# Mutating a nanobody against ribosome hibernation promoting factor

The target is ribosome hibernation promoting factor from Planctomycetota.

Target sequence: MRIEVTGKHVELTDAIVEYARAKCEKLTRFYDGLMEIECVLDKAAHNEFTAEIVCDVVKHENFVVNARGPDVYACIDQAEDRMARRLRDFKEKLRDNRR

Starting nanobody, numbered sequentially along the chain: QWQLVESGGGLVQAGGSLRLSCTASGFTFDILLMGWYRQTAGNEREWVAFILDDGYEIYADSVKGRFTISRDNAKNTVYLQMNSLKPEDTAVYYCATIALRDGRRGGANLYWGQGTPVTVSS

Co-folded model of the target and the binder:
Amino acid sequence: MRIEVTGKHVELTDAIVEYARAKCEKLTRFYDGLMEIECVLDKAAHNEFTAEIVCDVVKHENFVVNARGPDVYACIDQAEDRMARRLRDFKEKLRDNRR
Amino acid sequence: QWQLVESGGGLVQAGGSLRLSCTASGFTFDILLMGWYRQTAGNEREWVAFILDDGYEIYADSVKGRFTISRDNAKNTVYLQMNSLKPEDTAVYYCATIALRDGRRGGANLYWGQGTPVTVSS
Repeated sequence: MRIEVTGKHVELTDAIVEYARAKCEKLTRFYDGLMEIECVLDKAAHNEFTAEIVCDVVKHENFVVNARGPDVYACIDQAEDRMARRLRDFKEKLRDNRR
Repeated sequence: QWQLVESGGGLVQAGGSLRLSCTASGFTFDILLMGWYRQTAGNEREWVAFILDDGYEIYADSVKGRFTISRDNAKNTVYLQMNSLKPEDTAVYYCATIALRDGRRGGANLYWGQGTPVTVSS
């Protein structure tokens, strides 16, 4: 399973990359069918950042979440939170359906 | 003035245990996570384990099930309990932290200790 952190119009420091990677690593605890996680960080305006997390899931369309705000670390946190919720809900749906 | 103070490294036989500790002091920044990297001669540093500010623990696959990270919030100290040590665990272990500078968003830095050597003999 692979985790990639990329930046568009934003300078990625080692701290930003390692933080995003660590937060994405948490997602693997919610569903073991993850194949790849990509976190894309972007800056749309002087004080506006976006974080997009894309999870590639076995035999399912990709899950995508977004977060936006003036603090890139908060954007990463919010995106991770939203994805964690999506993956938990998906796992519960699979359990209830017995596949 | 900030410091990362490491201890607990040394020489141990394969199958043995060591406990590393790292205390962060003097940081006027928000600490987002603390943990450990390691480095063998001629190779890049690789991460080993981190603990986030909410207590969530993350482990590299190579140490999962053998190493345990923990944090004493009152002391701003993290511990790495290393069990079932193997010769391939031989490395210099670095304490690391990611902290936000006061008053600066997106300005976090990755801070390093000086490293503590661990040697696992067969």

All structures and binding effects described here are computed, not measured.

## Mutant 1

What does Tyr56→Arg + Gly107→Asn do to the nanobody?

Result: It is predicted to weaken binding, so the starting design remains the parent. In CDR2, Tyr56 lies against target Lys26 and Arg29, hydrogen-bonding to the latter. Arginine might repel both, but the mutant cannot be placed reliably, and the CDR3 mutation may also contribute.

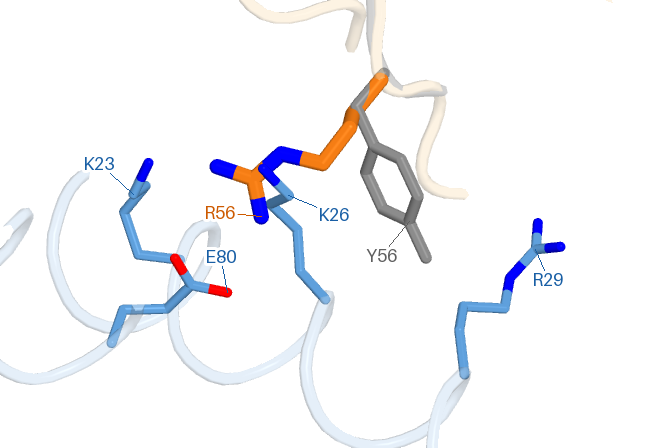
Tyr56→Arg overlaid on the parent's pose near target Lys26 and Arg29, with the old side chain gray, the new orange and target residues blue. Throughout, dashed lines are the polar contacts of just the one model drawn; only those that persist from model to model count as bonds in the text.

## Mutant 2

How does Asp30→Arg + Arg105→Gly + Asn109→Asp + Leu110→Met fare?

Result: The set is predicted to be beneficial, and this mutant becomes the parent. In CDR1, Asp30 has no steady partner, whereas Arg30 forms a salt bridge with target Asp77. In CDR3, Met110 keeps leucine's contact with target Asp14 and adds Ala15. The new charge pair plausibly helps, though no mutation is tested alone.

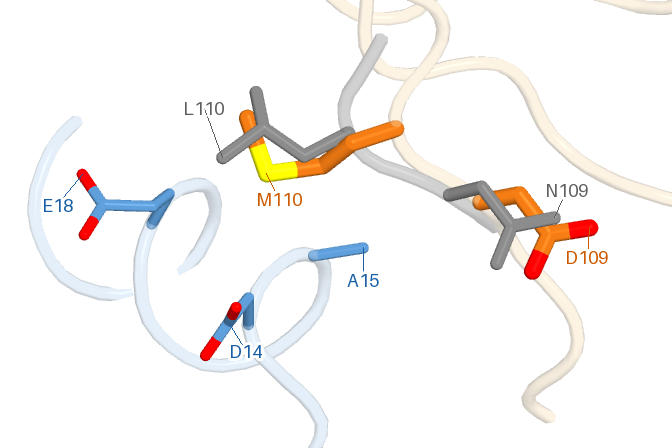
Leu110→Met + Asn109→Asp beside target Asp14, Ala15 and Glu18.

## Mutant 3

What follows from Leu52→Tyr + Leu100→Ile?

Result: This mutant is much less likely to bind, by the model. The parent's Leu52 rests on target Lys26, and its Leu100 on target Tyr73. A larger ring or altered branching may fit poorly, but no dependable structure emerges to show it.

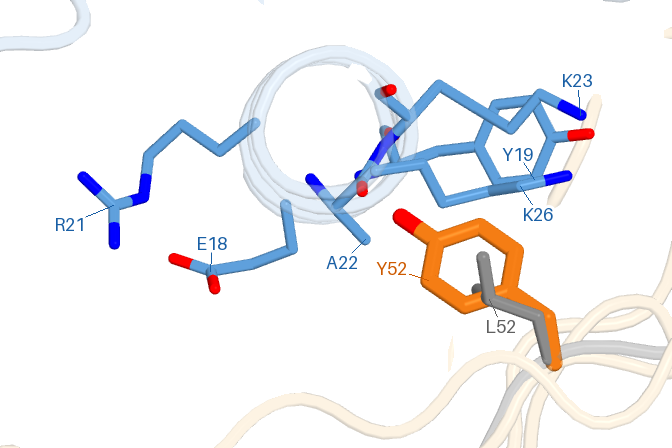
Leu52→Tyr overlaid on the parent's pose near target Ala22, Lys23 and Lys26.

## Mutant 4

How does Asp54→Tyr + Ile98→Met + Ala108→Tyr affect the complex?

Result: It is predicted to destabilize the complex greatly. Neutral tyrosine cannot reproduce the salt bridge from binder Asp54 to target Lys26. The CDR3 mutations may also disturb packing against target Ala15, Glu18 and Tyr73, although the mutant's placement is uncertain.

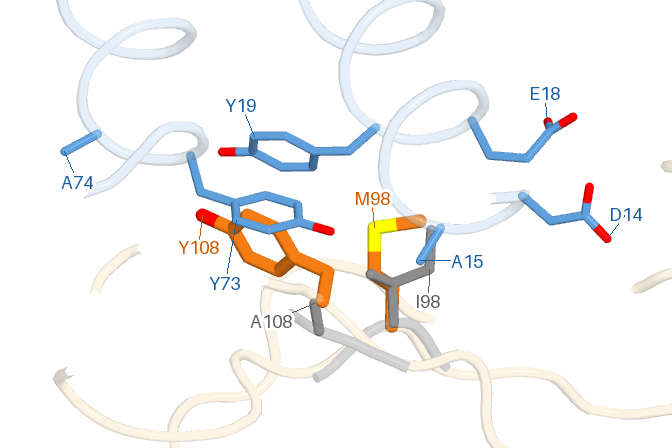
Ala108→Tyr + Ile98→Met overlaid on the parent's pose near target Ala15, Glu18 and Tyr73.

## Mutant 5

What happens with Arg30→Lys + Leu52→Met + Gly106→Thr?

Result: A far weaker binder is expected. Lysine keeps the charge facing target Asp77 but has less reach, methionine reshapes the contact with target Lys26, and threonine restricts the CDR3 backbone. Without a trustworthy pose, the cause stays open.

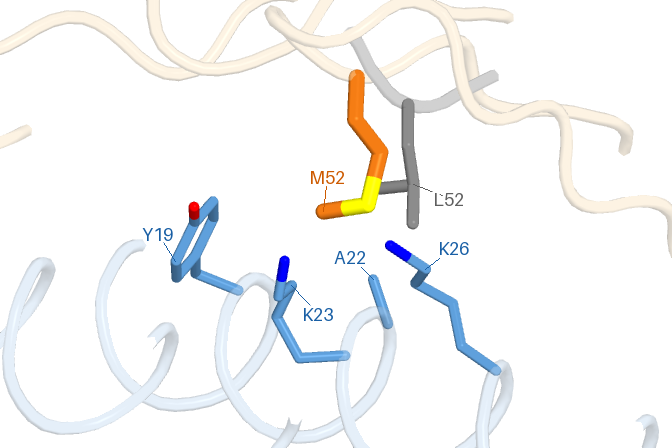
Leu52→Met beside target Tyr19, Ala22, Lys23 and Lys26.

## Mutant 6

What is the effect of Gly105→Arg + Gly107→Ser + Asp109→Glu?

Result: The combination is predicted to be deleterious. Both CDR3 glycines graze the target, around Phe49, Pro70, Asp71 and Tyr73, while their replacements make no lasting contact. These faint contacts explain little, though lost loop flexibility may matter.

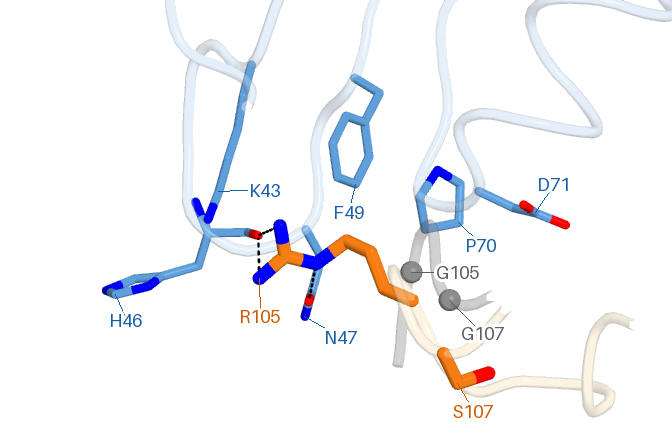
Gly105→Arg + Gly107→Ser near target Phe49, Pro70 and Asp71.

## Mutant 7

How does Leu32→Pro + Ile58→Ser + Ala108→Gly compare with the parent?

Result: It is predicted to strengthen binding and becomes the new parent. Ser58 trades isoleucine's packing on target Ala22 and Glu25 for a hydrogen bond to Glu25, and binder Tyr56 gains one too. Hydroxyls plausibly suit this carboxylate. Pro32 retains contact with target Tyr19, while binder Phe50 switches from target Glu18 to Ala22.

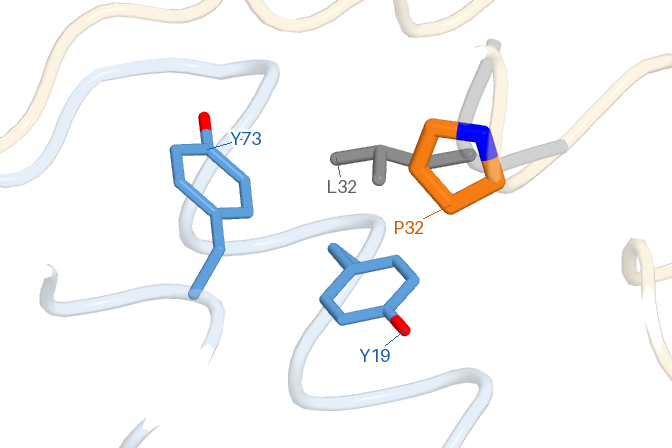
Leu32→Pro beside target Tyr19 and Tyr73.

## Mutant 8

What comes of Arg30→Asp + Pro32→Leu + Ser58→Ile + Asp109→Asn?

Result: These reversions are predicted to weaken binding sharply. The salt bridge to target Asp77 disappears, along with hydrogen bonds to target Tyr19 and Glu25. Leu32 and Ile58 recover their earlier packing, which apparently cannot compensate.

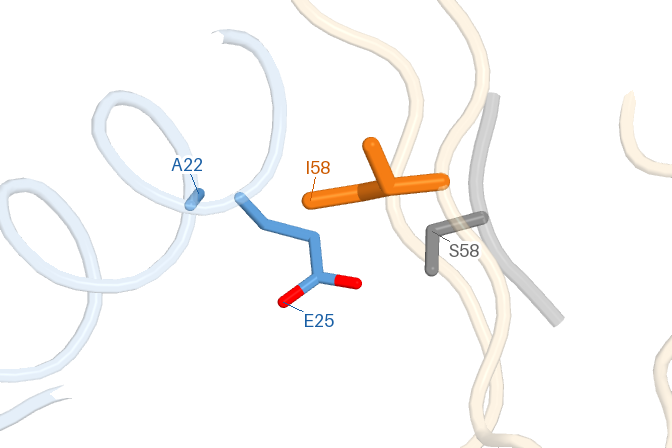
Ser58→Ile beside target Ala22 and Glu25.

## Mutant 9

What does Phe29→Tyr + Met110→Arg do?

Result: The pair is predicted to stabilize the complex and is carried forward as the parent. Where Met110 leans on target Ala15, Arg110 forms salt bridges with target Asp14 and Glu18 and hydrogen-bonds to the Asp14 backbone. Binder position 29 has no steady contact either way, so charge pairing with this acidic helix is the likelier explanation.

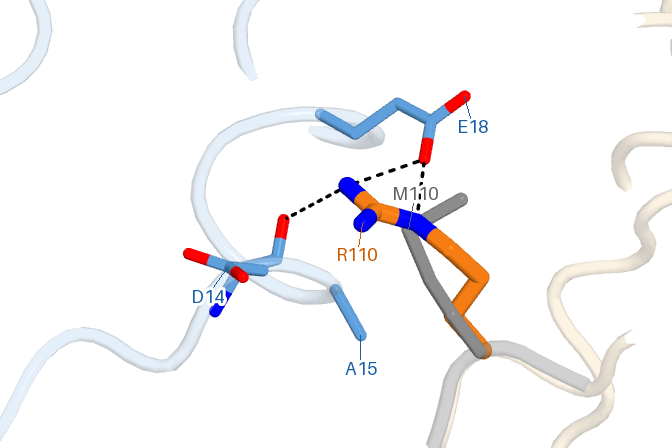
Met110→Arg beside target Asp14, Ala15 and Glu18.

## Mutant 10

How does Tyr29→Phe + Asp109→Asn + Arg110→Met fare?

Result: This mutant is expected to be a weaker binder. Met110 touches target Ala15 and Glu18 but cannot form arginine's salt bridges, while binder position 109 stays peripheral. This supports the inference that a positive charge suits position 110.

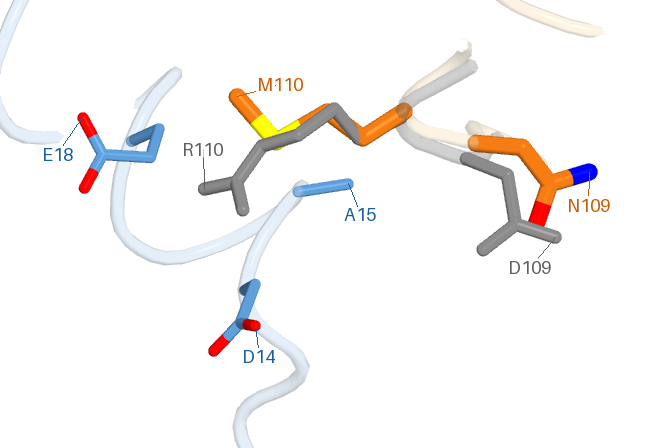
Arg110→Met + Asp109→Asn beside target Asp14, Ala15 and Glu18.

## Mutant 11

What happens with Leu33→Ile + Phe50→Val + Leu100→Gly + Gly106→Lys?

Result: By the model, binding becomes far less likely. The parent's Leu33, Phe50 and Leu100 cover target Glu18, Ala22 and Tyr73, respectively. Shrinking the last two probably removes useful hydrophobic surface, but the mutant has no convincing pose to inspect.

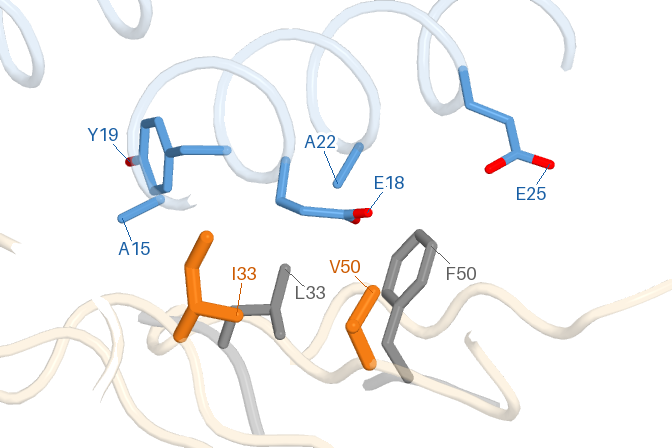
Leu33→Ile + Phe50→Val near target Glu18, Tyr19 and Ala22.

## Mutant 12

What follows from Leu33→Tyr + Ser58→Gly + Arg104→Ser + Gly106→Gln?

Result: The set is predicted to be strongly deleterious. Tyr33 adds a hydrogen bond to target Glu18, and Gln106 reaches target Val10, Glu11 and Phe49. However, the side chain of target Glu25 loses its hydrogen bonds from binder positions 56 and 58. That loss, or strain in CDR3, may outweigh the gains.

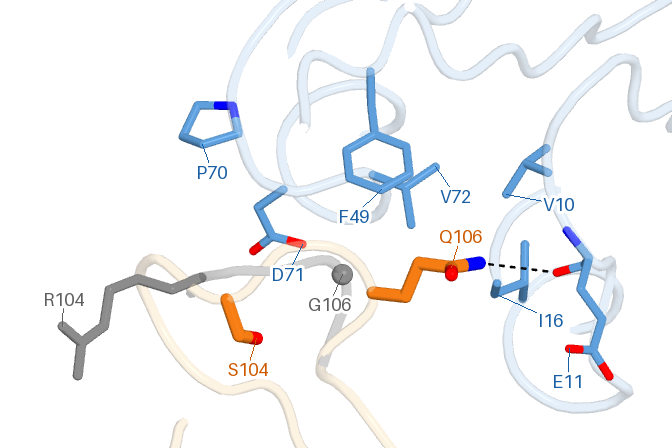
Gly106→Gln + Arg104→Ser near target Val10, Glu11, Phe49 and Pro70.

## Mutant 13

How does Ser58→His + Gly103→Lys affect binding?

Result: Binding is predicted to weaken. His58 still hydrogen-bonds to target Glu25, but binder Tyr56 no longer does, perhaps because the ring crowds the site. A backbone hydrogen bond between binder Gly105 and target Pro70 also disappears.

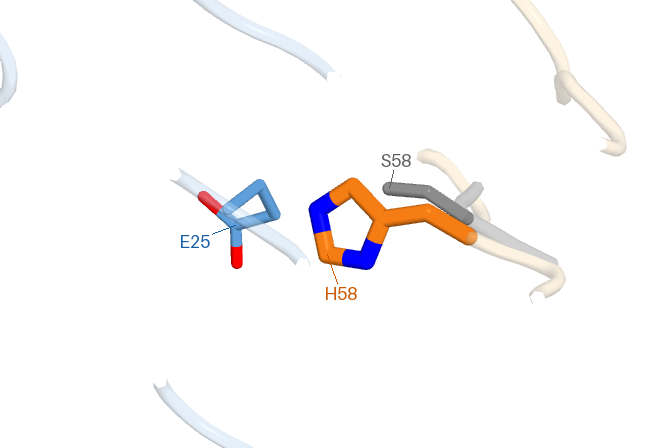
Ser58→His beside target Glu25.

## Mutant 14

What is the effect of Ile98→Leu + Gly103→Leu + Arg104→Asn?

Result: A much weaker binder is expected. Leu98 meets the same target residues as isoleucine (Ala15, Glu18 and Tyr19), and Leu103 settles against target Asp71. Yet binder Gly105 and Arg110 lose their hydrogen bonds to the target backbone, suggesting that CDR3 shifts unfavorably.

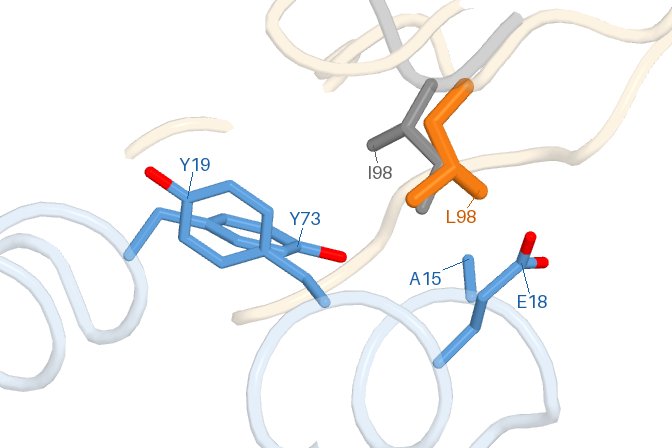
Ile98→Leu beside target Ala15, Glu18, Tyr19 and Tyr73.

## Mutant 15

What comes of Leu33→Lys + Tyr56→Val + Arg104→Asn?

Result: The mutations are predicted to destabilize the complex severely. Valine lacks the hydroxyl and ring that Tyr56 presents to target Glu25, Lys26 and Arg29. Lys33 could in principle pair with target Glu18, but burying its charge may be costly. No reliable structure is available to check either idea.

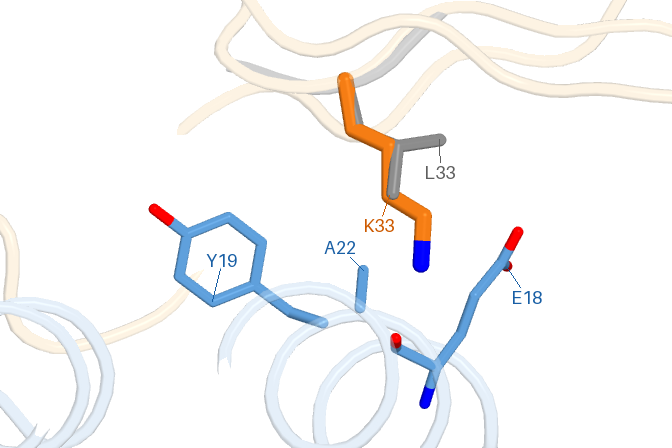
Leu33→Lys overlaid on the parent's pose near target Glu18, Tyr19 and Ala22.

## Mutant 16

How does Leu100→Trp + Arg104→Lys compare with the parent?

Result: The pair is predicted to be highly deleterious. Trp100 contacts target Tyr73 as leucine does, but Lys104 loses arginine's light touch on target Pro70 and Asp71. Binder Gly105 also loses its backbone bond to Pro70, so either mutation may displace the loop.

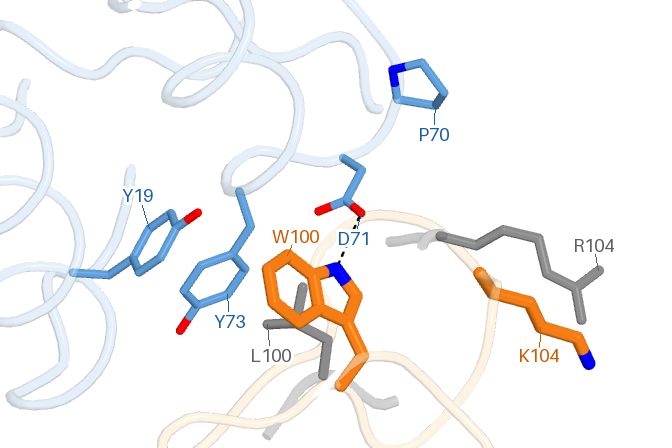
Leu100→Trp + Arg104→Lys near target Tyr19, Pro70, Asp71 and Tyr73.

## What this target wants from a binder

Mutant 9 is the best design overall and is expected to be a far stronger binder than the start. It carries Phe29→Tyr + Asp30→Arg + Leu32→Pro + Ile58→Ser + Arg105→Gly + Ala108→Gly + Asn109→Asp + Leu110→Arg.

Final sequence: QWQLVESGGGLVQAGGSLRLSCTASGFTYRIPLMGWYRQTAGNEREWVAFILDDGYESYADSVKGRFTISRDNAKNTVYLQMNSLKPEDTAVYYCATIALRDGRGGGGDRYWGQGTPVTVSS

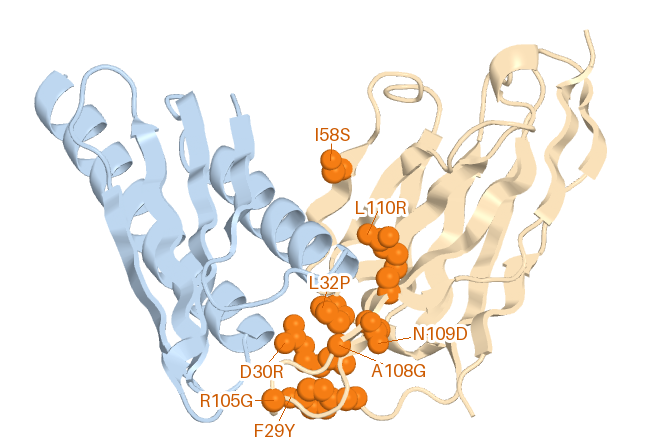
The final complex, with the target pale blue, the binder pale orange and side chains that differ from the start as orange spheres.

The predictions favor complementary charges: binder Arg30 opposite target Asp77, Arg110 opposite Asp14 and Glu18, and Asp54 opposite Lys26. They also favor hydroxyls on binder Tyr56 and Ser58 for target Glu25, while framework Tyr37 offers another to target Glu18.

Modelled packing pairs binder Pro32 with target Tyr19, Leu33 with Glu18, Phe50 with Ala22 and Leu100 with Tyr73, and binder Ile98 spans target Ala15, Glu18 and Tyr19. Glycine at binder position 105 appears to suit backbone pairing with target Pro70.

The predictions disfavor removing those charge pairs, replacing the binder's Tyr56 or Ser58, enlarging its CDR3 glycines, or reshaping its hydrophobic residues at 33, 50, 52, 98 and 100. Because every mutant combines mutations, each single-position preference remains an inference.